Minibinder variants against a protein kinase regulatory subunit

The target is the cAMP-dependent protein kinase regulatory subunit from Rhizobiaceae.

Target sequence: MLLRDEVQLLRNIPYFKHVDPCKLKLLAFASQRATYKPGDILFRQGDGGDSAYVILSGKVDLLSGPPTGEVRIGEADSKSIIGEMSLLCHGPRRMTARAATEVETLRIAKDCLGKVMADSPRMSMEFSRALAERLRAMTTELDTVRLGQLSLVD

Starting binder sequence: SMNRDIIFRLKRRGDRDNGNLPAIFAQVKRHIQRALREVARTLEALRRSGRHPGVYRLLFIQLYA

Structure prediction before any mutation:
Amino acid sequence: MLLRDEVQLLRNIPYFKHVDPCKLKLLAFASQRATYKPGDILFRQGDGGDSAYVILSGKVDLLSGPPTGEVRIGEADSKSIIGEMSLLCHGPRRMTARAATEVETLRIAKDCLGKVMADSPRMSMEFSRALAERLRAMTTELDTVRLGQLSLVD
Amino acid sequence: SMNRDIIFRLKRRGDRDNGNLPAIFAQVKRHIQRALREVARTLEALRRSGRHPGVYRLLFIQLYA
Repeated sequence: MLLRDEVQLLRNIPYFKHVDPCKLKLLAFASQRATYKPGDILFRQGDGGDSAYVILSGKVDLLSGPPTGEVRIGEADSKSIIGEMSLLCHGPRRMTARAATEVETLRIAKDCLGKVMADSPRMSMEFSRALAERLRAMTTELDTVRLGQLSLVD
Repeated sequence: SMNRDIIFRLKRRGDRDNGNLPAIFAQVKRHIQRALREVARTLEALRRSGRHPGVYRLLFIQLYA
């Protein structure tokens, strides 16, 4: 996939939607392109999180649980980013990501993203805005569940 | 709530567009990290309750994938 095509895919990611294409090109250039065969592991539950993965093509299964009882809890496909919360938090991966098909990724290292964002206040603001909106949506969903619980008397 | 404060703060700072943006980002980052911990804490309480496993799963993926 050409670098120009990678930049266009990045603009489909909410964090990068309004970012200057020149900054996205720098990010893509400094990042590692990695391909996976079906069954390959991108990262395992319990691993240290040091990168995010943009899925350029293919599908990734998301698994949770012990190795003897892993359960598929979701999936990610092209135009998705996974593992990006680890760029803000220092904790182990909470799930395993496994290639369901042939998968092409752009692997964005935490240090790489940090450097690009430090040199681009606009990119830093857009990343933060998208994350804040995602957190607001999660809080709204959680509040709906709590309010529904309080308004129903058994 | 804290998430509304983060959004309001970003709008205000975006409007100013000055040379203090790196310091502003560090401050906003701390607020985002606090909001993440709050969401994670509430999500864990939802898991322990067992009452809404589908909502838990979707938010768990959104937070930790």

Nothing here was measured; every structure and every effect on binding is a computed prediction.

1. Model output for asparagine 3 to aspartate, leucine 36 to lysine and leucine 58 to arginine: greatly improved binding relative to the starting binder. In helix 3, Arg58 forms a salt bridge with target Glu141, where leucine had no stable partner. In helix 2, Lys36 gives up leucine's packing on target Met85 and Leu135, keeps Cys89 and hydrogen-bonds to the His90 backbone. In helix 1, Asp3 loses asparagine's contacts with target Leu135, Arg136 and Thr139. The new polar bonds may outweigh these losses, though this variant cannot apportion the credit. It becomes the current lead.

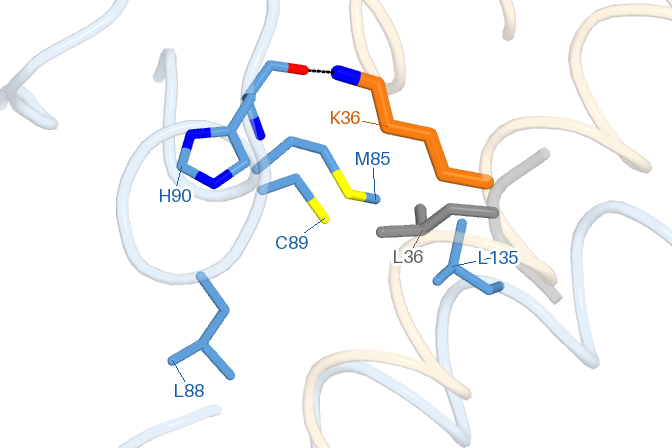
Leucine 36 to lysine near target Met85, Cys89, His90 and Leu135, with the old side chain gray, the new one orange and target residues blue. Dashes in these pictures mark polar contacts in a single prediction; the description keeps to bonds found in a majority of the models.

2. The variant phenylalanine 60 to lysine is annotated as strongly affinity-lowering in the prediction. The binder's Phe60 rests against target Ile73, Arg94 and Met95; with lysine, the binder cannot be placed reliably. A likely reason is that a positive charge suits neither the nonpolar side chains nor the arginine at this site. The current lead stands.

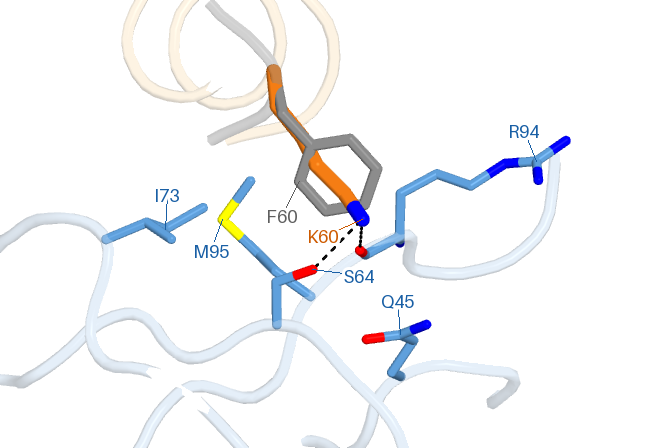
Phenylalanine 60 to lysine, with target Ile73, Arg94 and Met95.

3. Today's variant combines leucine 21 to phenylalanine, valine 28 to isoleucine and tyrosine 64 to arginine. Predicted call: sharply reduces binding. In the current lead, Leu21 touches target Pro121, Val28 touches target Met125, and Tyr64 lies against target Arg94, their backbones hydrogen-bonded. The variant has no dependable bound arrangement. Repulsion between arginines or crowding along helix 2 could be responsible, and none of the replacements is kept.

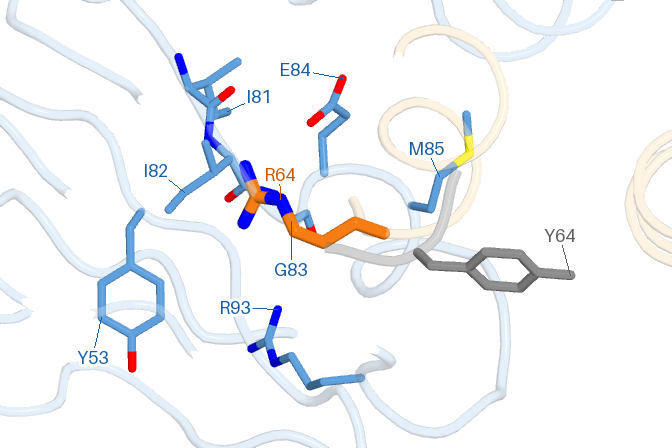
Tyrosine 64 to arginine, overlaid on the current lead's pose, with target Ile82, Glu84, Met85 and Arg93.

4. Carrying arginine 57 to lysine, the binder is predicted to bind far more weakly than the current lead. Either side chain contacts target Ile73, and the charge is unchanged. Elsewhere, binder Phe25 moves from target Ser124 to Phe127, Ser128 and Leu131, while binder Ile32 and Lys36 lose their packing on target Ser128 and Cys89, respectively. That rearrangement may matter, but the local contact does not explain the drop. Arg57 stays.

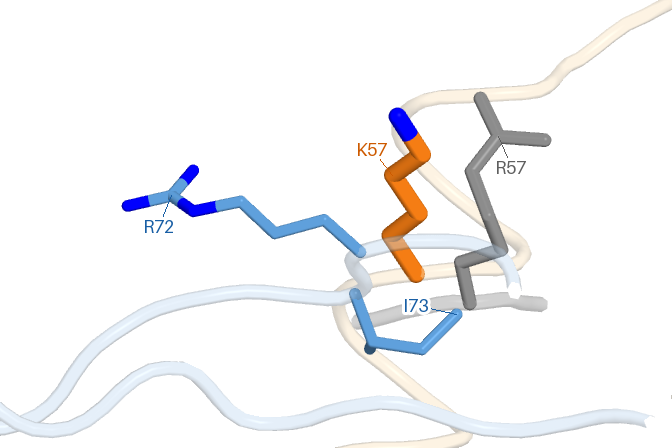
Arginine 57 to lysine beside target Arg72 and Ile73.

5. Model output for methionine 2 to proline, aspartate 3 to asparagine and arginine 51 to alanine: severely impaired binding. In the current lead, Met2 and Asp3 have no lasting contact, and the loop residue Arg51 only grazes target Gln149. Such sparse contacts do not explain why the variant's placement becomes uncertain. It is set aside.

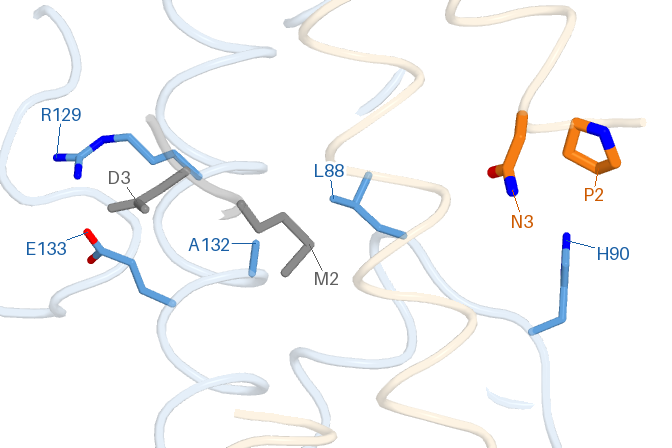
Aspartate 3 to asparagine and methionine 2 to proline, overlaid on the current lead's pose, with target His90, Arg129, Ala132 and Glu133.

6. The variant methionine 2 to glutamate is annotated as greatly lowering predicted affinity. The binder's Met2 has no consistent partner on the target, yet glutamate here leaves no trustworthy complex. An indirect effect on helix 1 is conceivable, but the contacts offer no explanation. Methionine is retained.

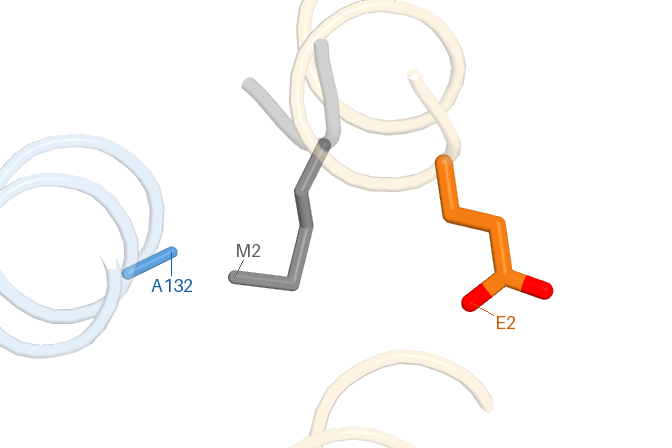
Methionine 2 to glutamate, overlaid on the current lead's pose, with target Ala132.

7. Next come lysine 36 to isoleucine, arginine 57 to tyrosine and tyrosine 64 to glutamate, together. Predicted call: greatly reduces binding. Each original residue meets the target: Lys36 at Cys89 and His90, Arg57 at Ile73, and Tyr64 at Arg94. Glutamate might seem a natural partner for that arginine, but no reliable pose emerges to support the pairing. The individual effects cannot be separated, and the current lead is unchanged.

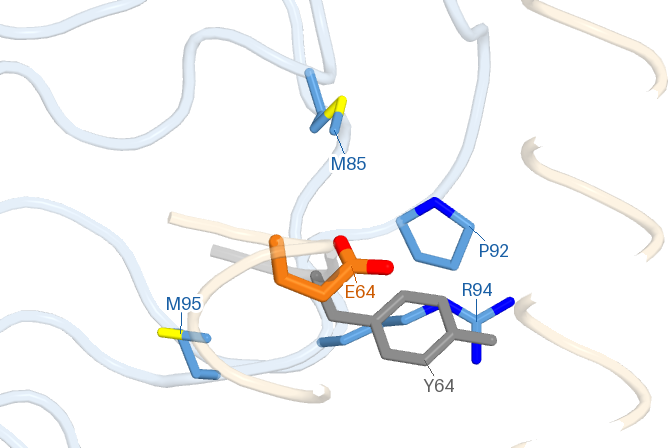
Tyrosine 64 to glutamate, with target Met85, Pro92, Arg94 and Met95.

8. Carrying valine 39 to phenylalanine, the binder is heavily impaired in modelled binding relative to the current lead. Val39, on helix 2, sits against target Met138, whereas the variant finds no well-defined position. Both side chains are hydrophobic, so the likelier problem is a ring too large for the space valine fills. Valine stays.

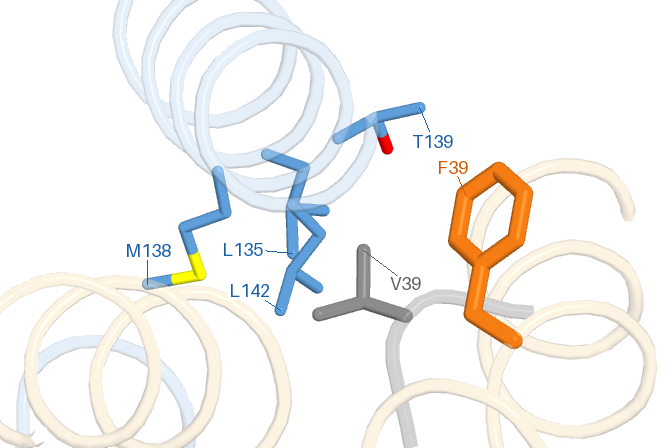
Valine 39 to phenylalanine, overlaid on the current lead's pose, with target Leu135, Met138, Thr139 and Leu142.

9. Model output for tyrosine 64 to isoleucine: much weaker binding. The binder's Tyr64 both packs and pairs backbones with target Arg94; with isoleucine, the docking is uncertain. Here the position changes alone, suggesting that a flat ring lies along arginine in a way a branched side chain cannot. That reading also fits variants 3 and 7. Tyrosine is kept.

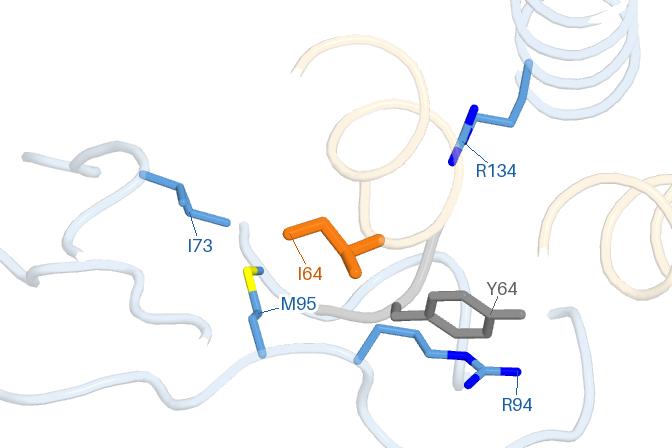
Tyrosine 64 to isoleucine, with target Ile73, Arg94, Met95 and Arg134.

10. The variant serine 1 to glutamine is predicted to be strongly affinity-lowering. The binder's Ser1 just brushes target Arg136, and glutamine holds no persistent contact. Binder Phe25 also parts from target Ser124. These small changes do not account for so large a fall, and the replacement is dropped.

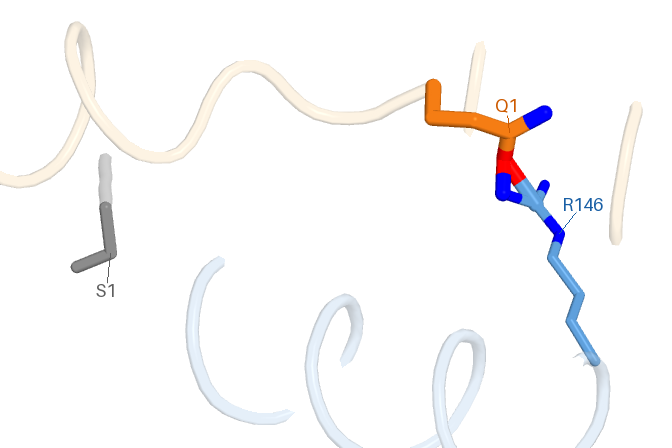
Serine 1 to glutamine, with target Arg146 and the earlier binder overlaid on the variant's pose.

11. Today's replacement is lysine 11 to leucine. Predicted call: greatly enhances binding. Lysine has no settled contact, while Leu11 packs against target Arg129. More of helix 1 engages too, with Arg4 reaching target Arg136 and Phe8 reaching target Ala132 and Glu133, although binder Val55 leaves target Val145. Leucine plausibly removes charge repulsion and covers the arginine's hydrocarbon stem, letting the helix settle. This variant becomes the current lead.

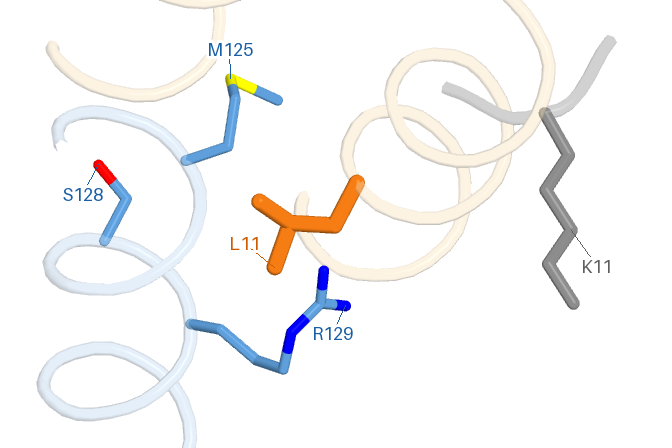
Lysine 11 to leucine, with target Met125, Ser128 and Arg129 and the earlier binder overlaid on the variant's pose.

12. Carrying isoleucine 6 to valine, asparagine 18 to aspartate and arginine 51 to proline, the binder is about level with the current lead in predicted binding. Position 6 has no regular contact either way. Asp18 turns a hydrogen bond with target Arg122 into a salt bridge. Pro51 loses arginine's packing on target Gln149 and Leu152, while binder His52 picks up Gln149. The effects may cancel or may each be small; none is carried forward.

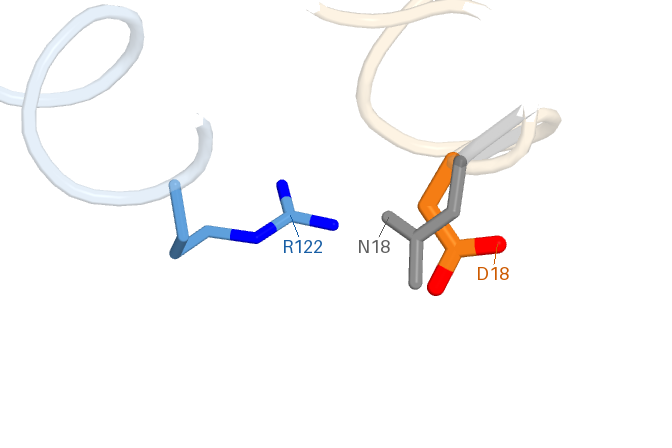
Asparagine 18 to aspartate beside target Arg122.

13. Model output for arginine 51 to asparagine: essentially unaltered binding. Asn51 still touches target Gln149 and adds a hydrogen bond to it, but no longer reaches target Leu152. This looks like an even trade for a loop residue, and the current lead keeps arginine.

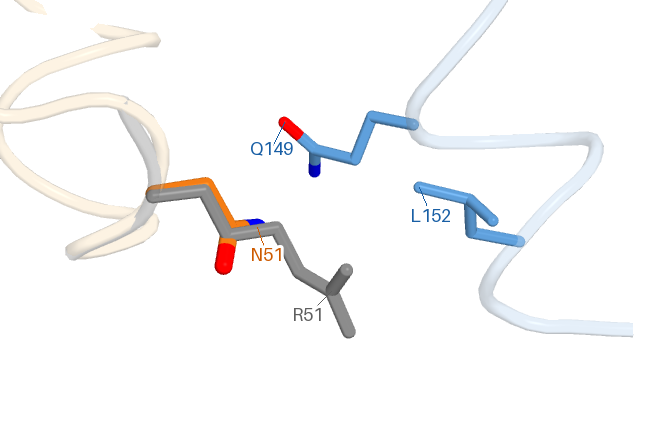
Arginine 51 to asparagine, with target Gln149 and Leu152.

14. The variant with leucine 21 to alanine, valine 55 to isoleucine and phenylalanine 60 to tyrosine is annotated as sharply lowering computed affinity. Ala21 keeps target Pro121 and Met125 but loses Arg122, and Ile55 switches from target Glu141 to Val145. Tyr60 adds hydrogen bonds to target Ser64 and the Arg94 backbone. The binder shifts, so that helix 2 gains target Phe127 and Leu131 while binder Arg4 and Phe8 lose target Ala132, Glu133 and Arg136. Loosening helix 1 may cost more than the new bonds return, though no single replacement can be blamed. The current lead stands.

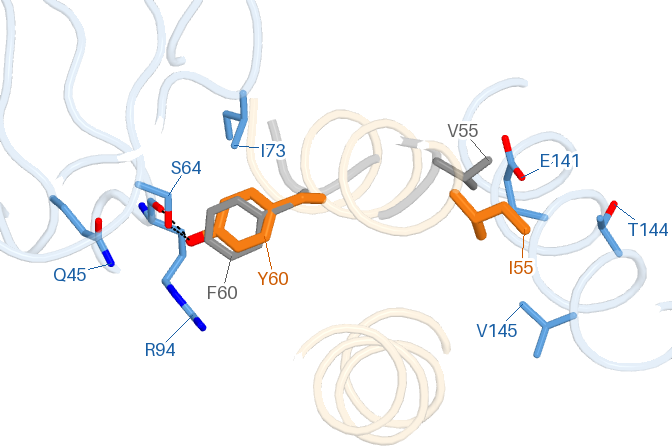
Phenylalanine 60 to tyrosine and valine 55 to isoleucine, with target Ser64, Ile73, Arg94, Glu141 and Val145.

15. Next is phenylalanine 25 to leucine. Predicted call: does little to binding. The ring contacts target Leu88, Met117 and Ser124, whereas leucine contacts target Pro121, Ser124 and Met125. Binder Leu11 gains target Met125 as binder Ile24 loses it, and binder Leu21 leaves target Arg122. The patch apparently accommodates a smaller hydrophobic side chain by repacking. Phe25 remains in the current lead.

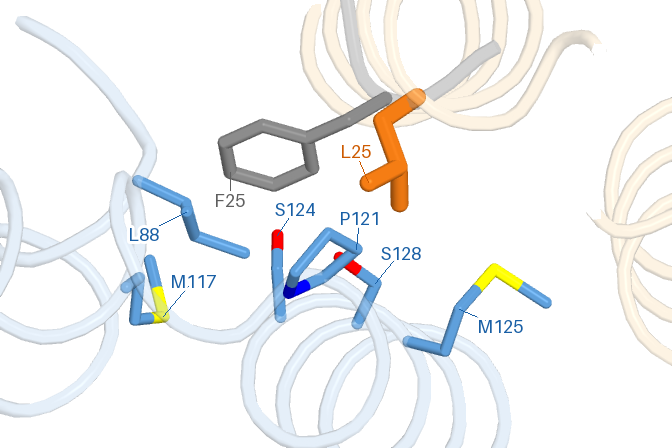
Phenylalanine 25 to leucine among target Leu88, Met117, Pro121, Ser124 and Met125.

16. Carrying glycine 14 to asparagine, leucine 46 to lysine and alanine 65 to leucine, the binder is expected to bind far less well than the current lead. Beforehand, the Gly14 backbone hydrogen-bonds to target Arg122, Leu46 covers target Leu142 and Val145, and Ala65 touches target Met95 while its backbone bonds to target Arg93. Afterward, no convincing complex is modelled. Charge on a nonpolar patch or bulk at either small residue could be the cause. All three are discarded.

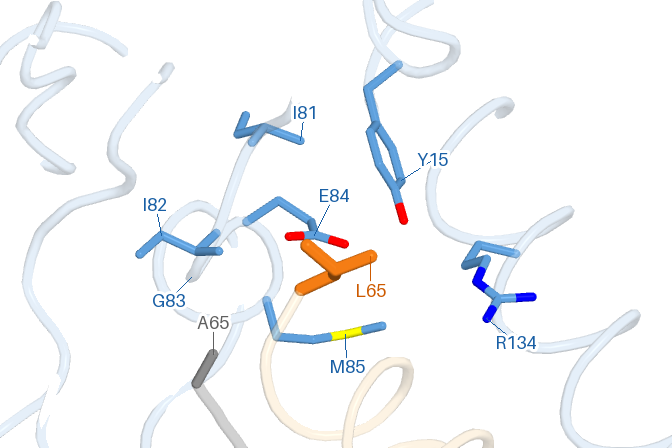
Alanine 65 to leucine, overlaid on the current lead's pose, with target Ile82, Gly83, Met85 and Arg134.

17. Model output for arginine 4 to leucine: improved binding. Leu4 keeps the contact with target Arg136 and adds Leu135. Binder Leu11 extends to target Met125 and Ser128, and binder Phe25 also reaches Met125, while binder Gln33 stops packing on target His90. As at position 11, the probable benefit is a nonpolar surface replacing a positive charge next to a target arginine. This variant becomes the current lead.

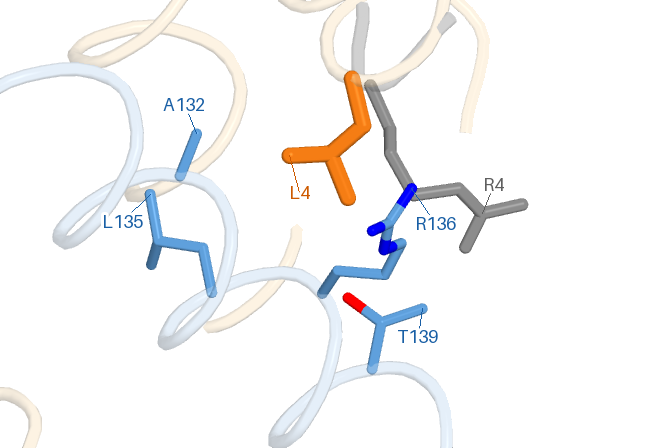
Arginine 4 to leucine, with target Ala132, Leu135, Arg136 and Thr139.

18. The variant phenylalanine 60 to isoleucine is annotated as roughly affinity-preserving in the prediction. Isoleucine only skims target Ile73, Arg94 and Met95, where the ring packs fully. Binder Ala65 loses target Met95, and binder Gln33 regains its packing on target His90. Set beside the lysine variant, this suggests that nonpolar character matters more here than the ring itself. The current lead keeps Phe60.

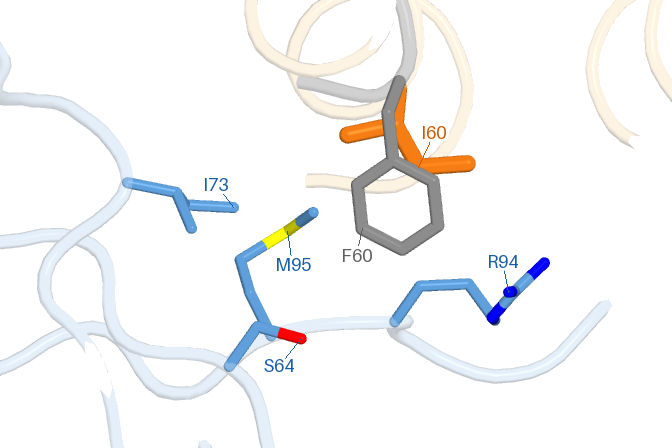
Phenylalanine 60 to isoleucine, with target Ser64, Ile73, Arg94 and Met95.

19. Today's replacement is arginine 58 to leucine, restoring the starting residue. Predicted call: reduces binding. The salt bridge to target Glu141 disappears, and leucine finds no stable partner. Among other adjustments, binder Leu11 and Ile32 lose target Ser128 and Leu131, respectively, while binder Val39 gains target Leu135. This isolates one replacement from variant 1 and suggests that its charge pairing contributes. Arg58 stays.

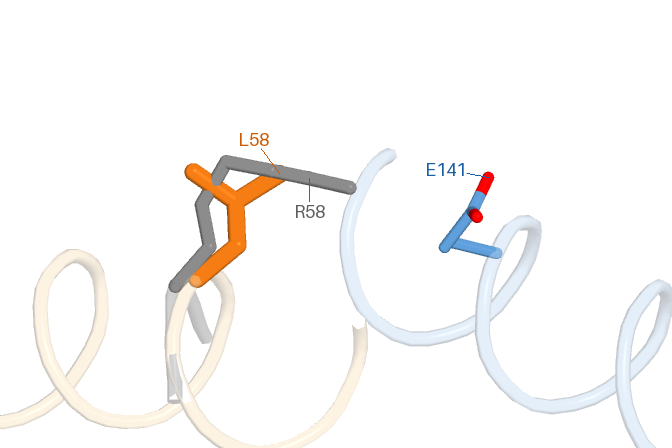
Arginine 58 to leucine beside target Glu141.

The best design overall is variant 17, predicted to bind far better than the start. It carries asparagine 3 to aspartate, arginine 4 to leucine, lysine 11 to leucine, leucine 36 to lysine and leucine 58 to arginine.

Its sequence: SMDLDIIFRLLRRGDRDNGNLPAIFAQVKRHIQRAKREVARTLEALRRSGRHPGVYRRLFIQLYA

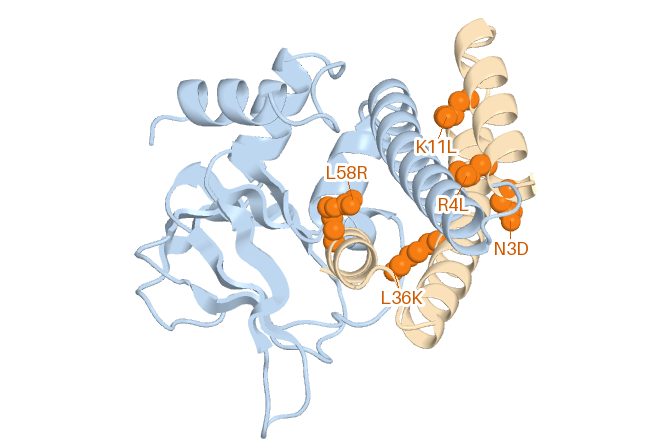
The whole final complex, with the target pale blue, the binder pale orange and side chains that differ from the start as orange spheres.

Against this target, the predictions favor a nonpolar face on binder helix 1, with Leu4, Phe8 and Leu11 lying along the target helix from Met125 to Arg136. Leucine is preferred to a positive residue at positions 4 and 11, both beside target arginines. On helix 2, they favor a compact valine at 39 against target Met138 and accept phenylalanine or leucine at 25. Binder Lys36 bonds to the target His90 backbone, though its own contribution, like that of binder Asp3, is not isolated.

On helix 3, the predictions favor arginine at 58 opposite target Glu141, phenylalanine or isoleucine at 60, and tyrosine at 64 against target Arg94. They disfavor lysine at 57 or 60, a bulky ring at 39 and loss of the ring at 64. Extra polar bonds at binder positions 18 and 51 bring no evident predicted gain. The binder's Ser1 and Met2 are best left alone, since the replacements tried there sharply lower predicted binding for reasons the contacts do not reveal.